Designing a minibinder for a type III secretion chaperone

The surface this binder covers is a sheet of strands, its exposed edge, and the neighbouring loops and helices of a type III secretion system chaperone from Pleionea sp. CnH1-48. The 77-residue minibinder lays a helix across the sheet, pairs a strand with the edge, and runs a loop along the helices. All structures and binding effects described here are computed, not measured.

Target sequence: MDLFEHFKSISLEFAERTKLSAFDFREREGFALSFEHIDINVGVRTERNELLAIAFINKFSDIDAEATYRKLLERNFLISDDISGAFGVTPGENIVTFSSKIELETAKAEDLYKLISLSCKTAFSWFKENTDEEVVEAVNIEADMPFGAMKI

Starting binder: EDEEIERFLKFLLLFLKALGLPPAYSEEELEELVEKEMKEETVDLPLDLDDDDDDDDEPEVKVKVYTFSFPPLFLLQ

Folding the sequences together gives this model.
């Protein structure tokens, strides 16, 4: 079985089920879904027989880092058996992530659908619980500093 | 927005690192591909993105999403 072709096949079925029309099956190695507050990236590691999803959830300040790390560790302890994944942080950045994976060879479109749905629900739940809109708004103002590129 | 594209590109590059694959494209090439091929659509997922689930019908909610399909991530041999 060509695992990349299998991934493309289940991704096309996923796209059909969810009414995504922009999928170009020439792109057989992965895709990204960028929602208002979170991004979900989906790809494969064929040599490991893995389909991997990573949700990128929120940036946190260095001031909040130790509290955030503790909460992530506690949440990983409490993760239900229905979620095969783990919270983490990006290397070199203060961004909370949720990574989950399933076996690629046996995966069906329903499994991909469940993976993405649970990743989204997990990420939004973390986002809602752990993002203070007033604090985030202040950080976003600093992050939204105009660069020359904004004047294209 | 340009800031959304920059955030998206950063996450894509981090994801590629997580996959353990050398990138087939430079950061500039990926940026150009994202700008040209990233599309806004709605996705029909059973997600309750903004509230607690208060009924059992797994809402088929149309959610605004930007999508991007990855070009081949392996280097040509």
């Amino acid at each position: 079985m060509d695992l990349f072709e299998h991934f493309k096949s289940i991704s096309l079925e996923f796209a059909e089920r969810t009414k995504l029309s922009a999928f170009d099956f020439r792109e057989r190695e992965g895709f990204a879904l960028s929602f208002e507050h979170i991004d979900i990236n989906v790809g494969v590691r064929t040599e490991r027989n893995e389909l991997l999803a990573i949700a990128f959830i929120n940036k946190f300040s260095d001031i909040d880092a130790e509290a955030t790390y503790r909460k992530l560790l506690e949440r990983n302890f409490l993760i239900s058996d229905d979620i095969s994944g783990a919270f983490g942080v990006t290397p070199g950045e203060n961004i909370v992530t949720f990574s989950s994976k399933i076996e690629l060879e046996t995966a069906k479109a329903e499994d991909l659908y469940k993976l993405i749905s649970l990743s989204c629900k997990t990420a939004f739940s973390w986002f809602k619980e752990n993002t203070d809109e007033e604090v985030v708004e202040a950080v976003n103002i600093e992050a939204d500093m105009p660069f020359g590129a904004m004047k294209i | 927005e340009d800031e959304e594209i920059e955030r998206f590109l950063k996450f894509l590059l981090l994801f590629l690192k997580a996959l353990g694959l050398p990138p087939a494209y430079s950061e500039e090439e990926l940026e150009e591909l994202v700008e040209k091929e990233m599309k806004e659509e709605t996705v029909d997922l059973p997600l309750d993105l903004d509230d607690d689930d208060d009924d059992d019908d797994e809402p088929e909610v149309k959610v605004k999403v930007y999508t991007f399909s990855f070009p081949p991530l392996f280097l040509l041999q």

Each trial mutates the baseline, the best design so far. Target residues are always marked as such, and all others belong to the binder.

Q: E4, in the binder's first helix, has no steady partner on the target. What does E4R do?

A: It is predicted to boost binding, and E4R enters the baseline. R4 hydrogen-bonds to target S34. Its long side chain probably helps by reaching the edge strand, and a positive charge may suit the nearby acidic residues of the target.

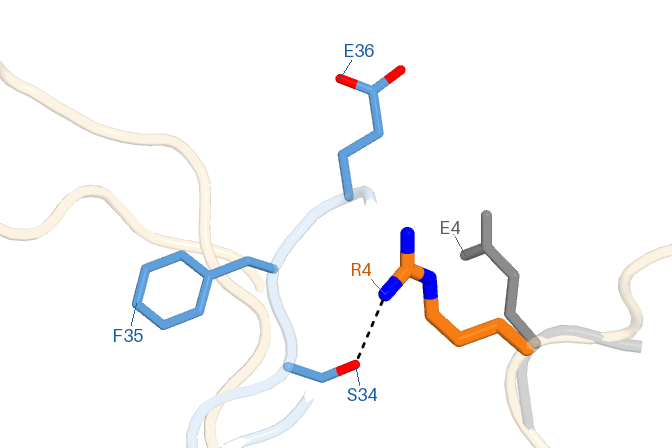
E4R is shown beside target S34, F35 and E36, with the old side chain gray, the new one orange and target residues blue. Here and below, any dashes link polar atoms that lie close in one sampled model; only those that persist from model to model count as bonds in the text.

Q: In the pairing strand, V65 rests against target L33, S34 and F35, and F68 bonds backbone to backbone with target A32. Loop residue P72 grazes target E27 and E29. How does V65H/F68W/P72I fare?

A: Predicted affinity falls. H65 touches target L20 and L33, W68 meets target A32 without the backbone bond, and I72 reaches target R28. Disturbed strand pairing is a plausible cause.

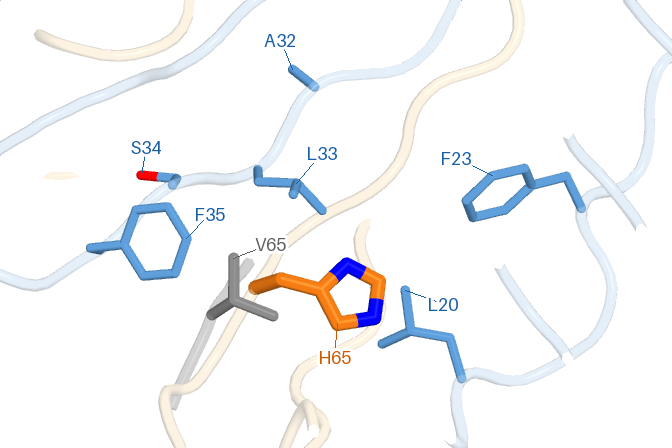
V65H is shown with target L20, L33, S34 and F35.

Q: E41, in the binder's first strand, touches target L20 and A22 and bonds to the backbone of target S21 and A22. F68 pairs with target A32, and S69 touches target R28. What follows from E41Y/F68E/S69F?

A: The variant is far less likely to bind, by the model. Y41 holds only target A22, E68 has no steady contact, and F69 just brushes target R28. Losing hydrogen bonds on both strands may explain the large drop.

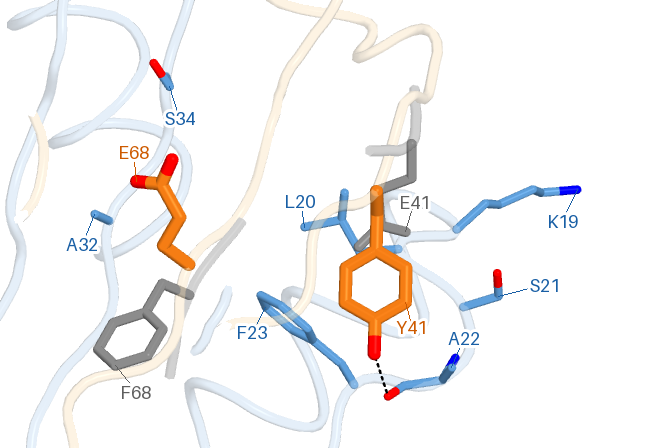
E41Y and F68E appear with target L20, S21, A22 and A32.

Q: Helix residue L14 lies on target F56 and T90, loop residue E37 forms a salt bridge with target R28, and V65 covers target L33 to F35. What about L14A/E37K/V65A?

A: This set is predicted to diminish binding. A14 retains only target F56, A65 only target F35, and the salt bridge disappears. The alanines probably leave hydrophobic surface less well covered.

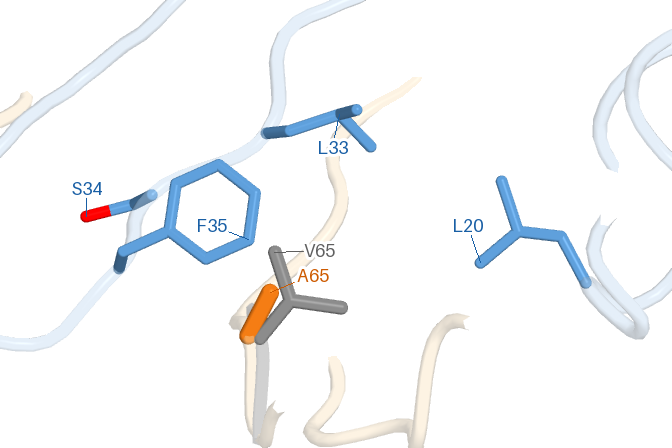
V65A is drawn with target L20, L33, S34 and F35.

Q: Loop residue K39 touches target A22, E41 holds target L20 to A22, and L73 in the tail skims target E29. How does K39M/E41L/L73F compare?

A: Predicted affinity falls sharply. M39 and F73 keep similar contacts, but L41 hardly reaches the target, and D44 loses its backbone bond to target T18. Leucine cannot make glutamate's side-chain hydrogen bonds, which may loosen this whole stretch.

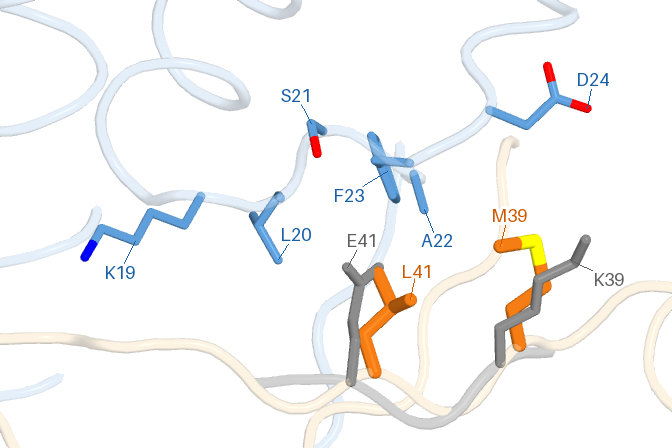
E41L and K39M are shown along target K19 to D24.

Q: Helix residue R7 forms a salt bridge with target D39, as E37 does with target R28. F15 sits on the sheet among target N41, V42, G43, L52, I54 and F56. What does R7K/F15L/E37I do?

A: It is predicted to diminish binding greatly. The model cannot place the binder reliably, so new contacts cannot be read. Removing the broadly packed F15 ring is one suspect, though both salt bridges are also at stake.

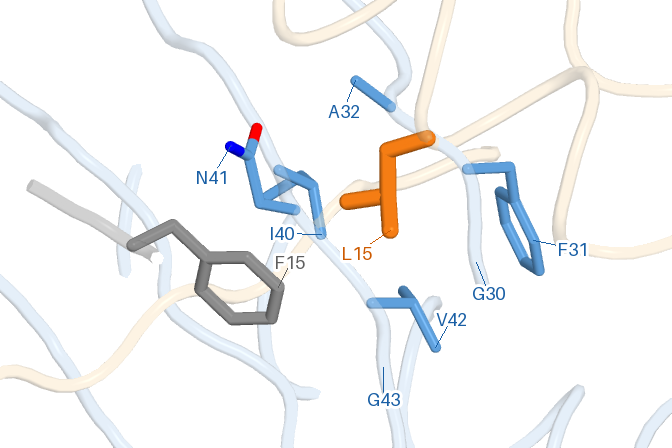
F15L is overlaid on the baseline pose near target A32, N41, V42 and G43.

Q: Helix residue F8 leans on target A32 and S34, and L14 on target F56 and T90, while P71 grazes target R28 and E29. What happens with F8N/L14N/P71W?

A: Binding becomes far less likely, by the model, and no dependable arrangement emerges. Two polar asparagines probably spoil the hydrophobic face that the helix presents to the sheet.

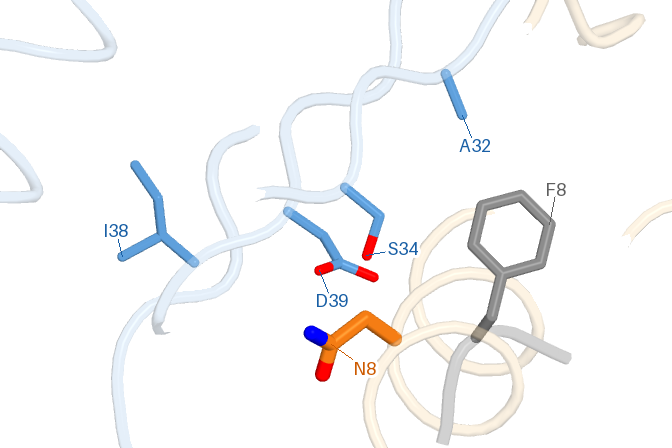
F8N is overlaid on the baseline pose beside target A32, S34, I38 and D39.

Q: R7 pairs with target D39, F11 covers target D39, F56 and I95, and F15 fills the patch around target I54. What comes of R7I/F11L/F15L?

A: Predicted affinity falls steeply, and the binder's placement is uncertain. The helix gives up a charge and two aromatic rings at once, so the cost of each cannot be separated.

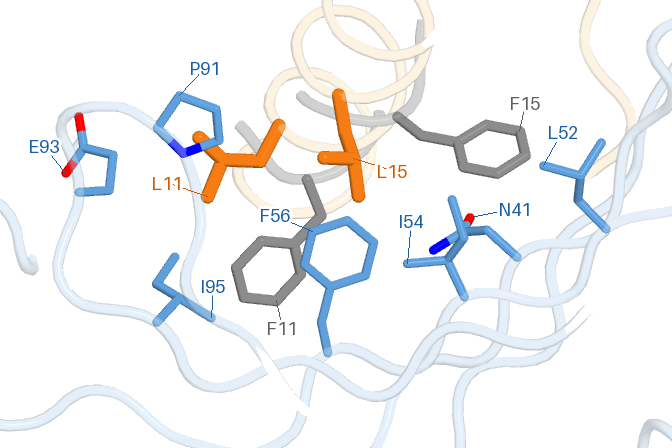
F15L and F11L appear with target N41, I54, F56 and I95.

Q: R4 bonds to target S34, and helix residue L19 touches target R45. Loop residue F70 pairs with the backbone of target E29 and G30 and contacts target F31, A32 and N41. How does R4Q/L19V/F70Q fare?

A: It is less likely to bind, by the model. Q4 bonds to target S34 and F35, V19 still touches target R45, and Q70 now bonds to the backbone of target R28 and V44. With so many contacts remaining, they offer no clear explanation.

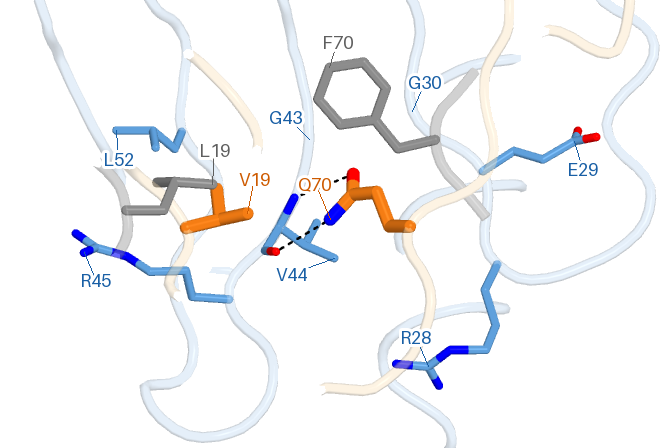
F70Q and L19V are shown with target R28, V44 and R45, the old binder overlaid on the new pose.

Q: V63, in the pairing strand, rests on target F35. What does V63A do alone?

A: Predicted affinity falls. A63 still touches target F35, but K39 and E41 lose interactions with target A22. Valine's extra bulk and preference for strands probably seat this segment better.

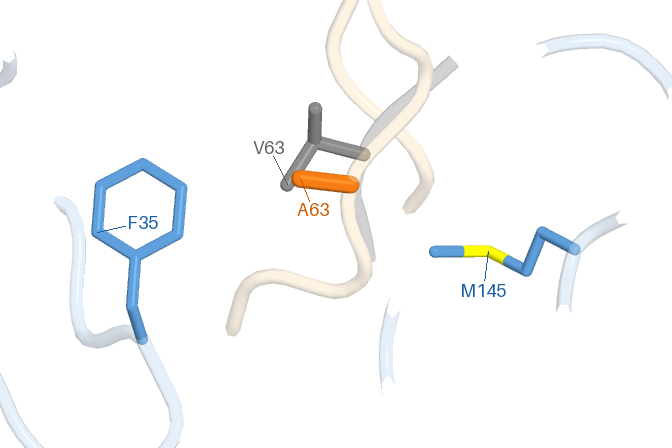
V63A is drawn with target F35 and M145.

Q: Helix residue I5 has no steady contact, K39 touches target A22, and strand residue K64 brushes target F35. What about I5F/K39R/K64I?

A: Predicted affinity rises, and all three mutations join the baseline. F5 has no steady partner and R39 only grazes target S21, but I64 forms a backbone bond with target S34. The pairing slides by two residues, bringing F68 opposite target E29 and G30. Strand-favoring isoleucine may encourage this alignment, though no variant isolates it.

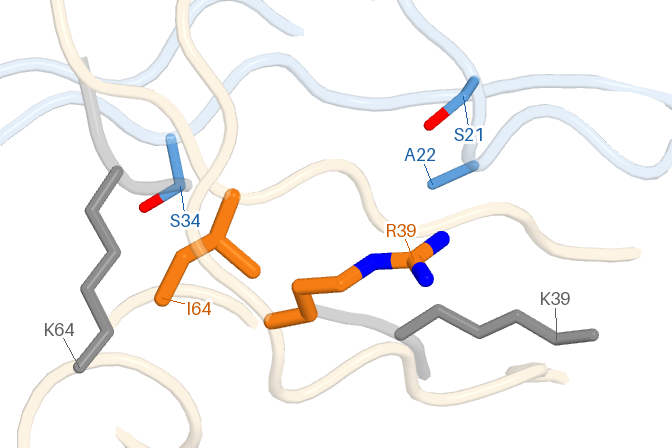
K64I and K39R appear with target S21, A22 and S34, the old binder overlaid on the new pose.

Q: F8 now touches target A32, strand residue T67 meets target F25 and R28, and F68 lies along target E29 to F31. What follows from F8I/T67Y/F68W?

A: The combination is predicted to diminish binding. I8 moves to target S34, Y67 contacts target D24, R28 and F31, and W68 keeps its backbone bonds but leaves target F31. The larger rings may fit the edge poorly, or the F8 ring may be missed.

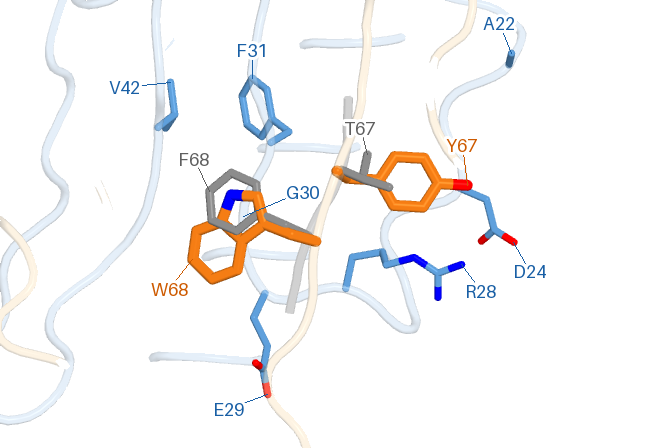
F68W and T67Y are shown with target D24 and R28 to F31.

Q: Besides its salt bridge to target D39, R7 now bonds to target S34, F35 and E36 and touches target H37. What does R7E do?

A: The design becomes less likely to bind, by the model. E7 loses all those contacts and merely skims target K59. This acidic turn, with its backbone oxygens, appears to favor a positively charged hydrogen-bond donor.

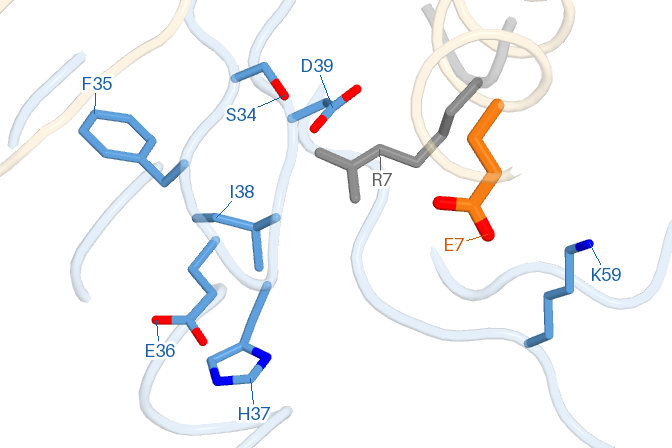
R7E is drawn with target S34 to D39 and K59.

Q: E1 at the chain's start and D53 in a loop have no steady contacts, while F11 covers target D39, F56 and I95. How does E1S/F11S/D53F compare?

A: It is more likely to bind, by the model, and becomes the baseline. S11 still touches target D39 and F56 and adds a hydrogen bond to target N41, while S1 and F53 find no steady partners. A small polar residue may suit this partly polar spot, although removing two negative charges could also contribute.

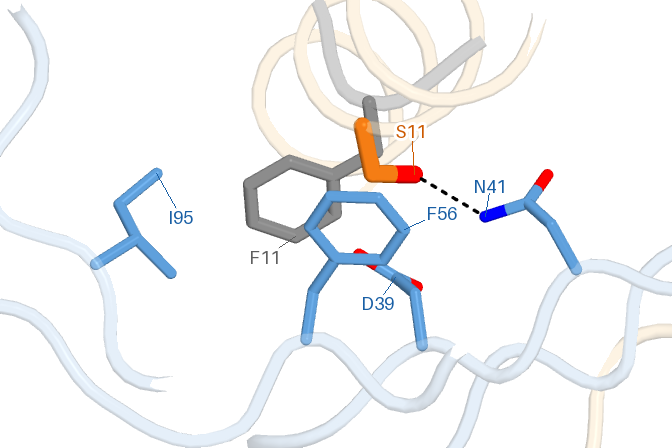
F11S is shown with target D39, N41, F56 and I95.

Q: F8 touches target A32, helix residue K10 forms a salt bridge with target E93 close to target K59, and S69 grazes target E27 to E29. What happens with F8V/K10R/S69N?

A: Predicted affinity falls. R10 keeps the salt bridge and N69 meets target R28, but V8 scarcely reaches the target, and S11 switches its bond from target N41 to target D39. Lost packing at position 8 is a likely contributor.

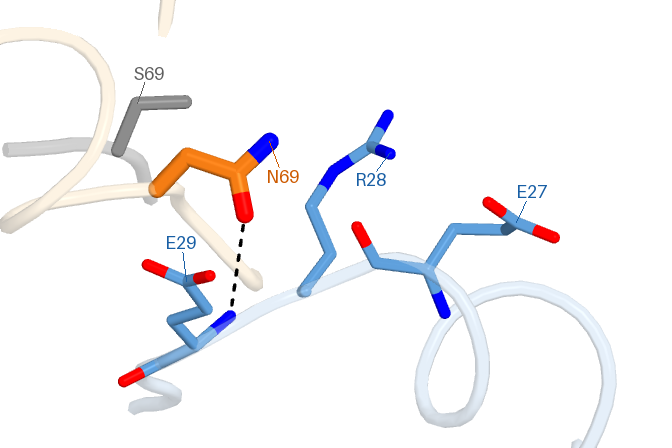
S69N appears with target E27, R28 and E29.

Q: F15 occupies its patch on the sheet, V65 now lies on target L20 and F23, and F70 on target F4 and E29. What comes of F15L/V65L/F70N?

A: It is predicted to diminish binding severely. L15 reaches only target N41 and I54, N70 just brushes target E29, and L65 spreads over target F23 to F25, R28 and F31. Every variant with F15L fares far worse, suggesting that leucine underfills the patch, but it is never tested alone.

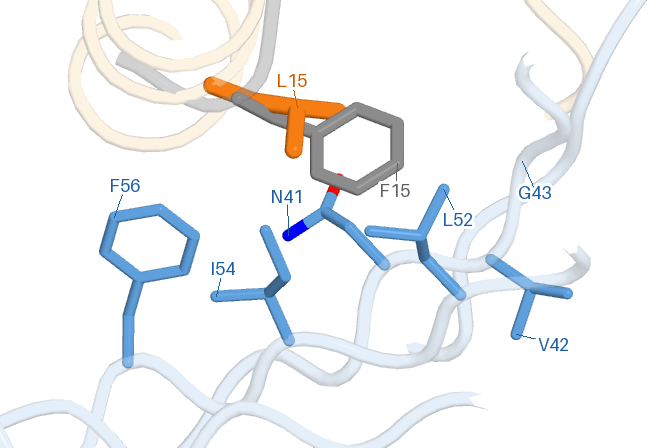
F15L is drawn with target N41, G43, L52, I54 and F56.

Q: S69 lies at the fringe of target E27 to E29. What does S69N do by itself?

A: Predicted affinity is essentially unchanged, so the baseline keeps serine. The binder shifts, and N69 touches target E27 and bonds to the backbone of target A22. Gains and losses elsewhere seem to cancel, which points to F8V or K10R in the earlier combination.

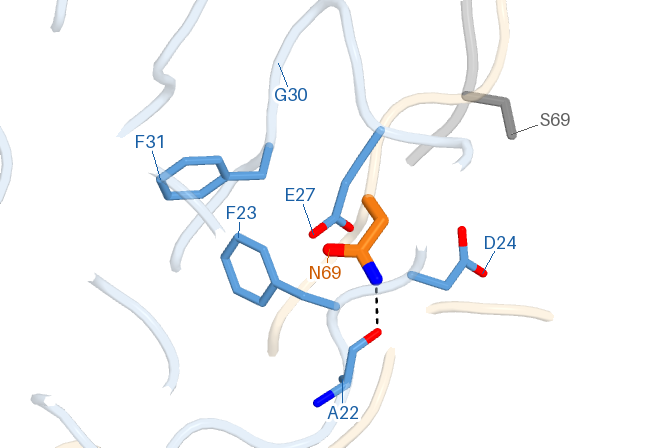
S69N is shown with target A22, D24 and E27, the old binder overlaid on the new pose.

Q: Helix residue D2 has no steady contact, L14 rests on target F56, T90 and E93, and strand residue T42 skims target T18 to L20. What about D2E/L14E/T42E?

A: The variant is far less likely to bind, by the model, which finds no convincing placement. E14 would put a negative charge against target F56 and near target E93, probably a costly mismatch.

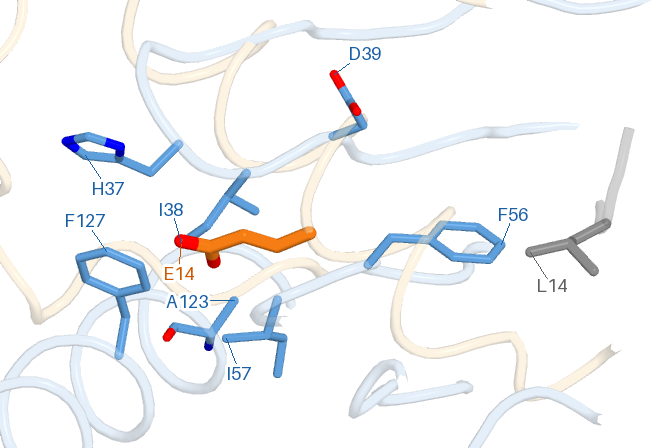
L14E is overlaid on the baseline pose with target H37, D39, F56 and I57.

Q: Loop residue E40 has no steady partner, T42 skims target T18 to L20, and loop residue L45 nestles against target T18 and Y113. How does E40I/T42E/L45I fare?

A: Predicted affinity falls. I40 and E42 make no steady contacts, and I45 only grazes target F14 and T18. Isoleucine branches nearer the backbone and may fit less well between the target's helices. The binder still docks with T42E, adding to the suspicion on L14E in the previous trial.

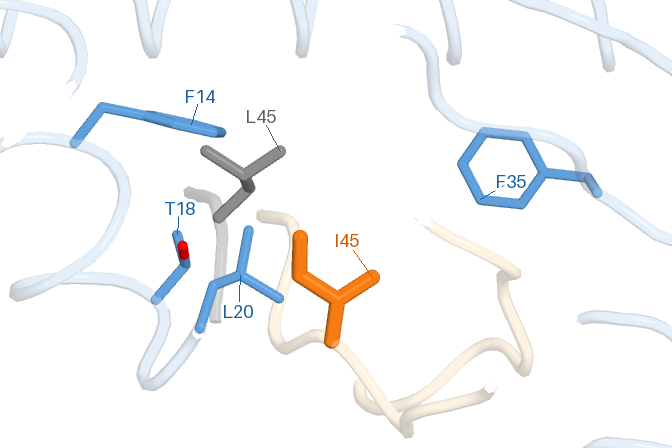
L45I appears with target F14, T18, L20 and F35, the old binder overlaid on the new pose.

The best design overall carries E1S/E4R/I5F/F11S/K39R/D53F/K64I. Its predicted affinity is far above that of the start, and its interface is modelled with confidence.

Final binder: SDERFERFLKSLLLFLKALGLPPAYSEEELEELVEKEMREETVDLPLDLDDDFDDDDEPEVKVIVYTFSFPPLFLLQ

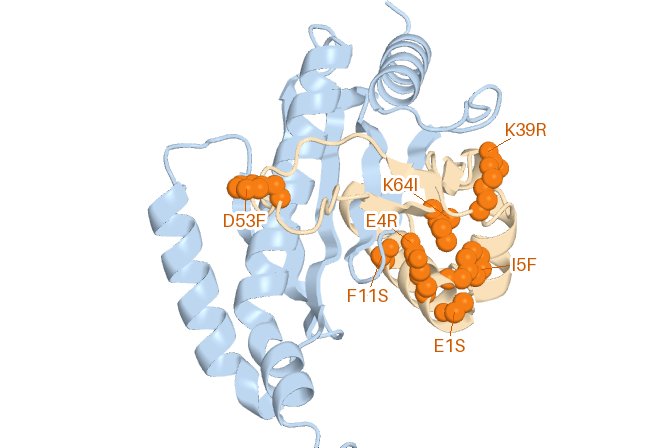
The final complex is shown with the target pale blue, the binder pale orange, and side chains that differ from the start as orange spheres.

On the helix, the predictions favor arginines at binder positions 4 and 7, donating hydrogen bonds to the target's S34 to D39 turn. Single mutations support both. Combined mutations suggest phenylalanine at 8 over target A32, a small polar residue at 11 beside target N41, leucine at 14 on target F56, and phenylalanine at 15 across the patch around target I54.

Along the sheet's edge, they favor strand-forming V63, I64 and V65, with the backbone paired to the target through F68 and with F70 resting on target F4. Of these, only V63 is tested alone. Elsewhere they favor a hydrogen-bonding glutamate at 41 beside target S21 and leucine at 45 against target Y113. The changes to avoid, by the model, are a negative charge at 7, polar residues at 14, smaller side chains at 8, 14, 15 or 63, hydrophobic replacements at 41, and substitutions that disturb the strand pairing.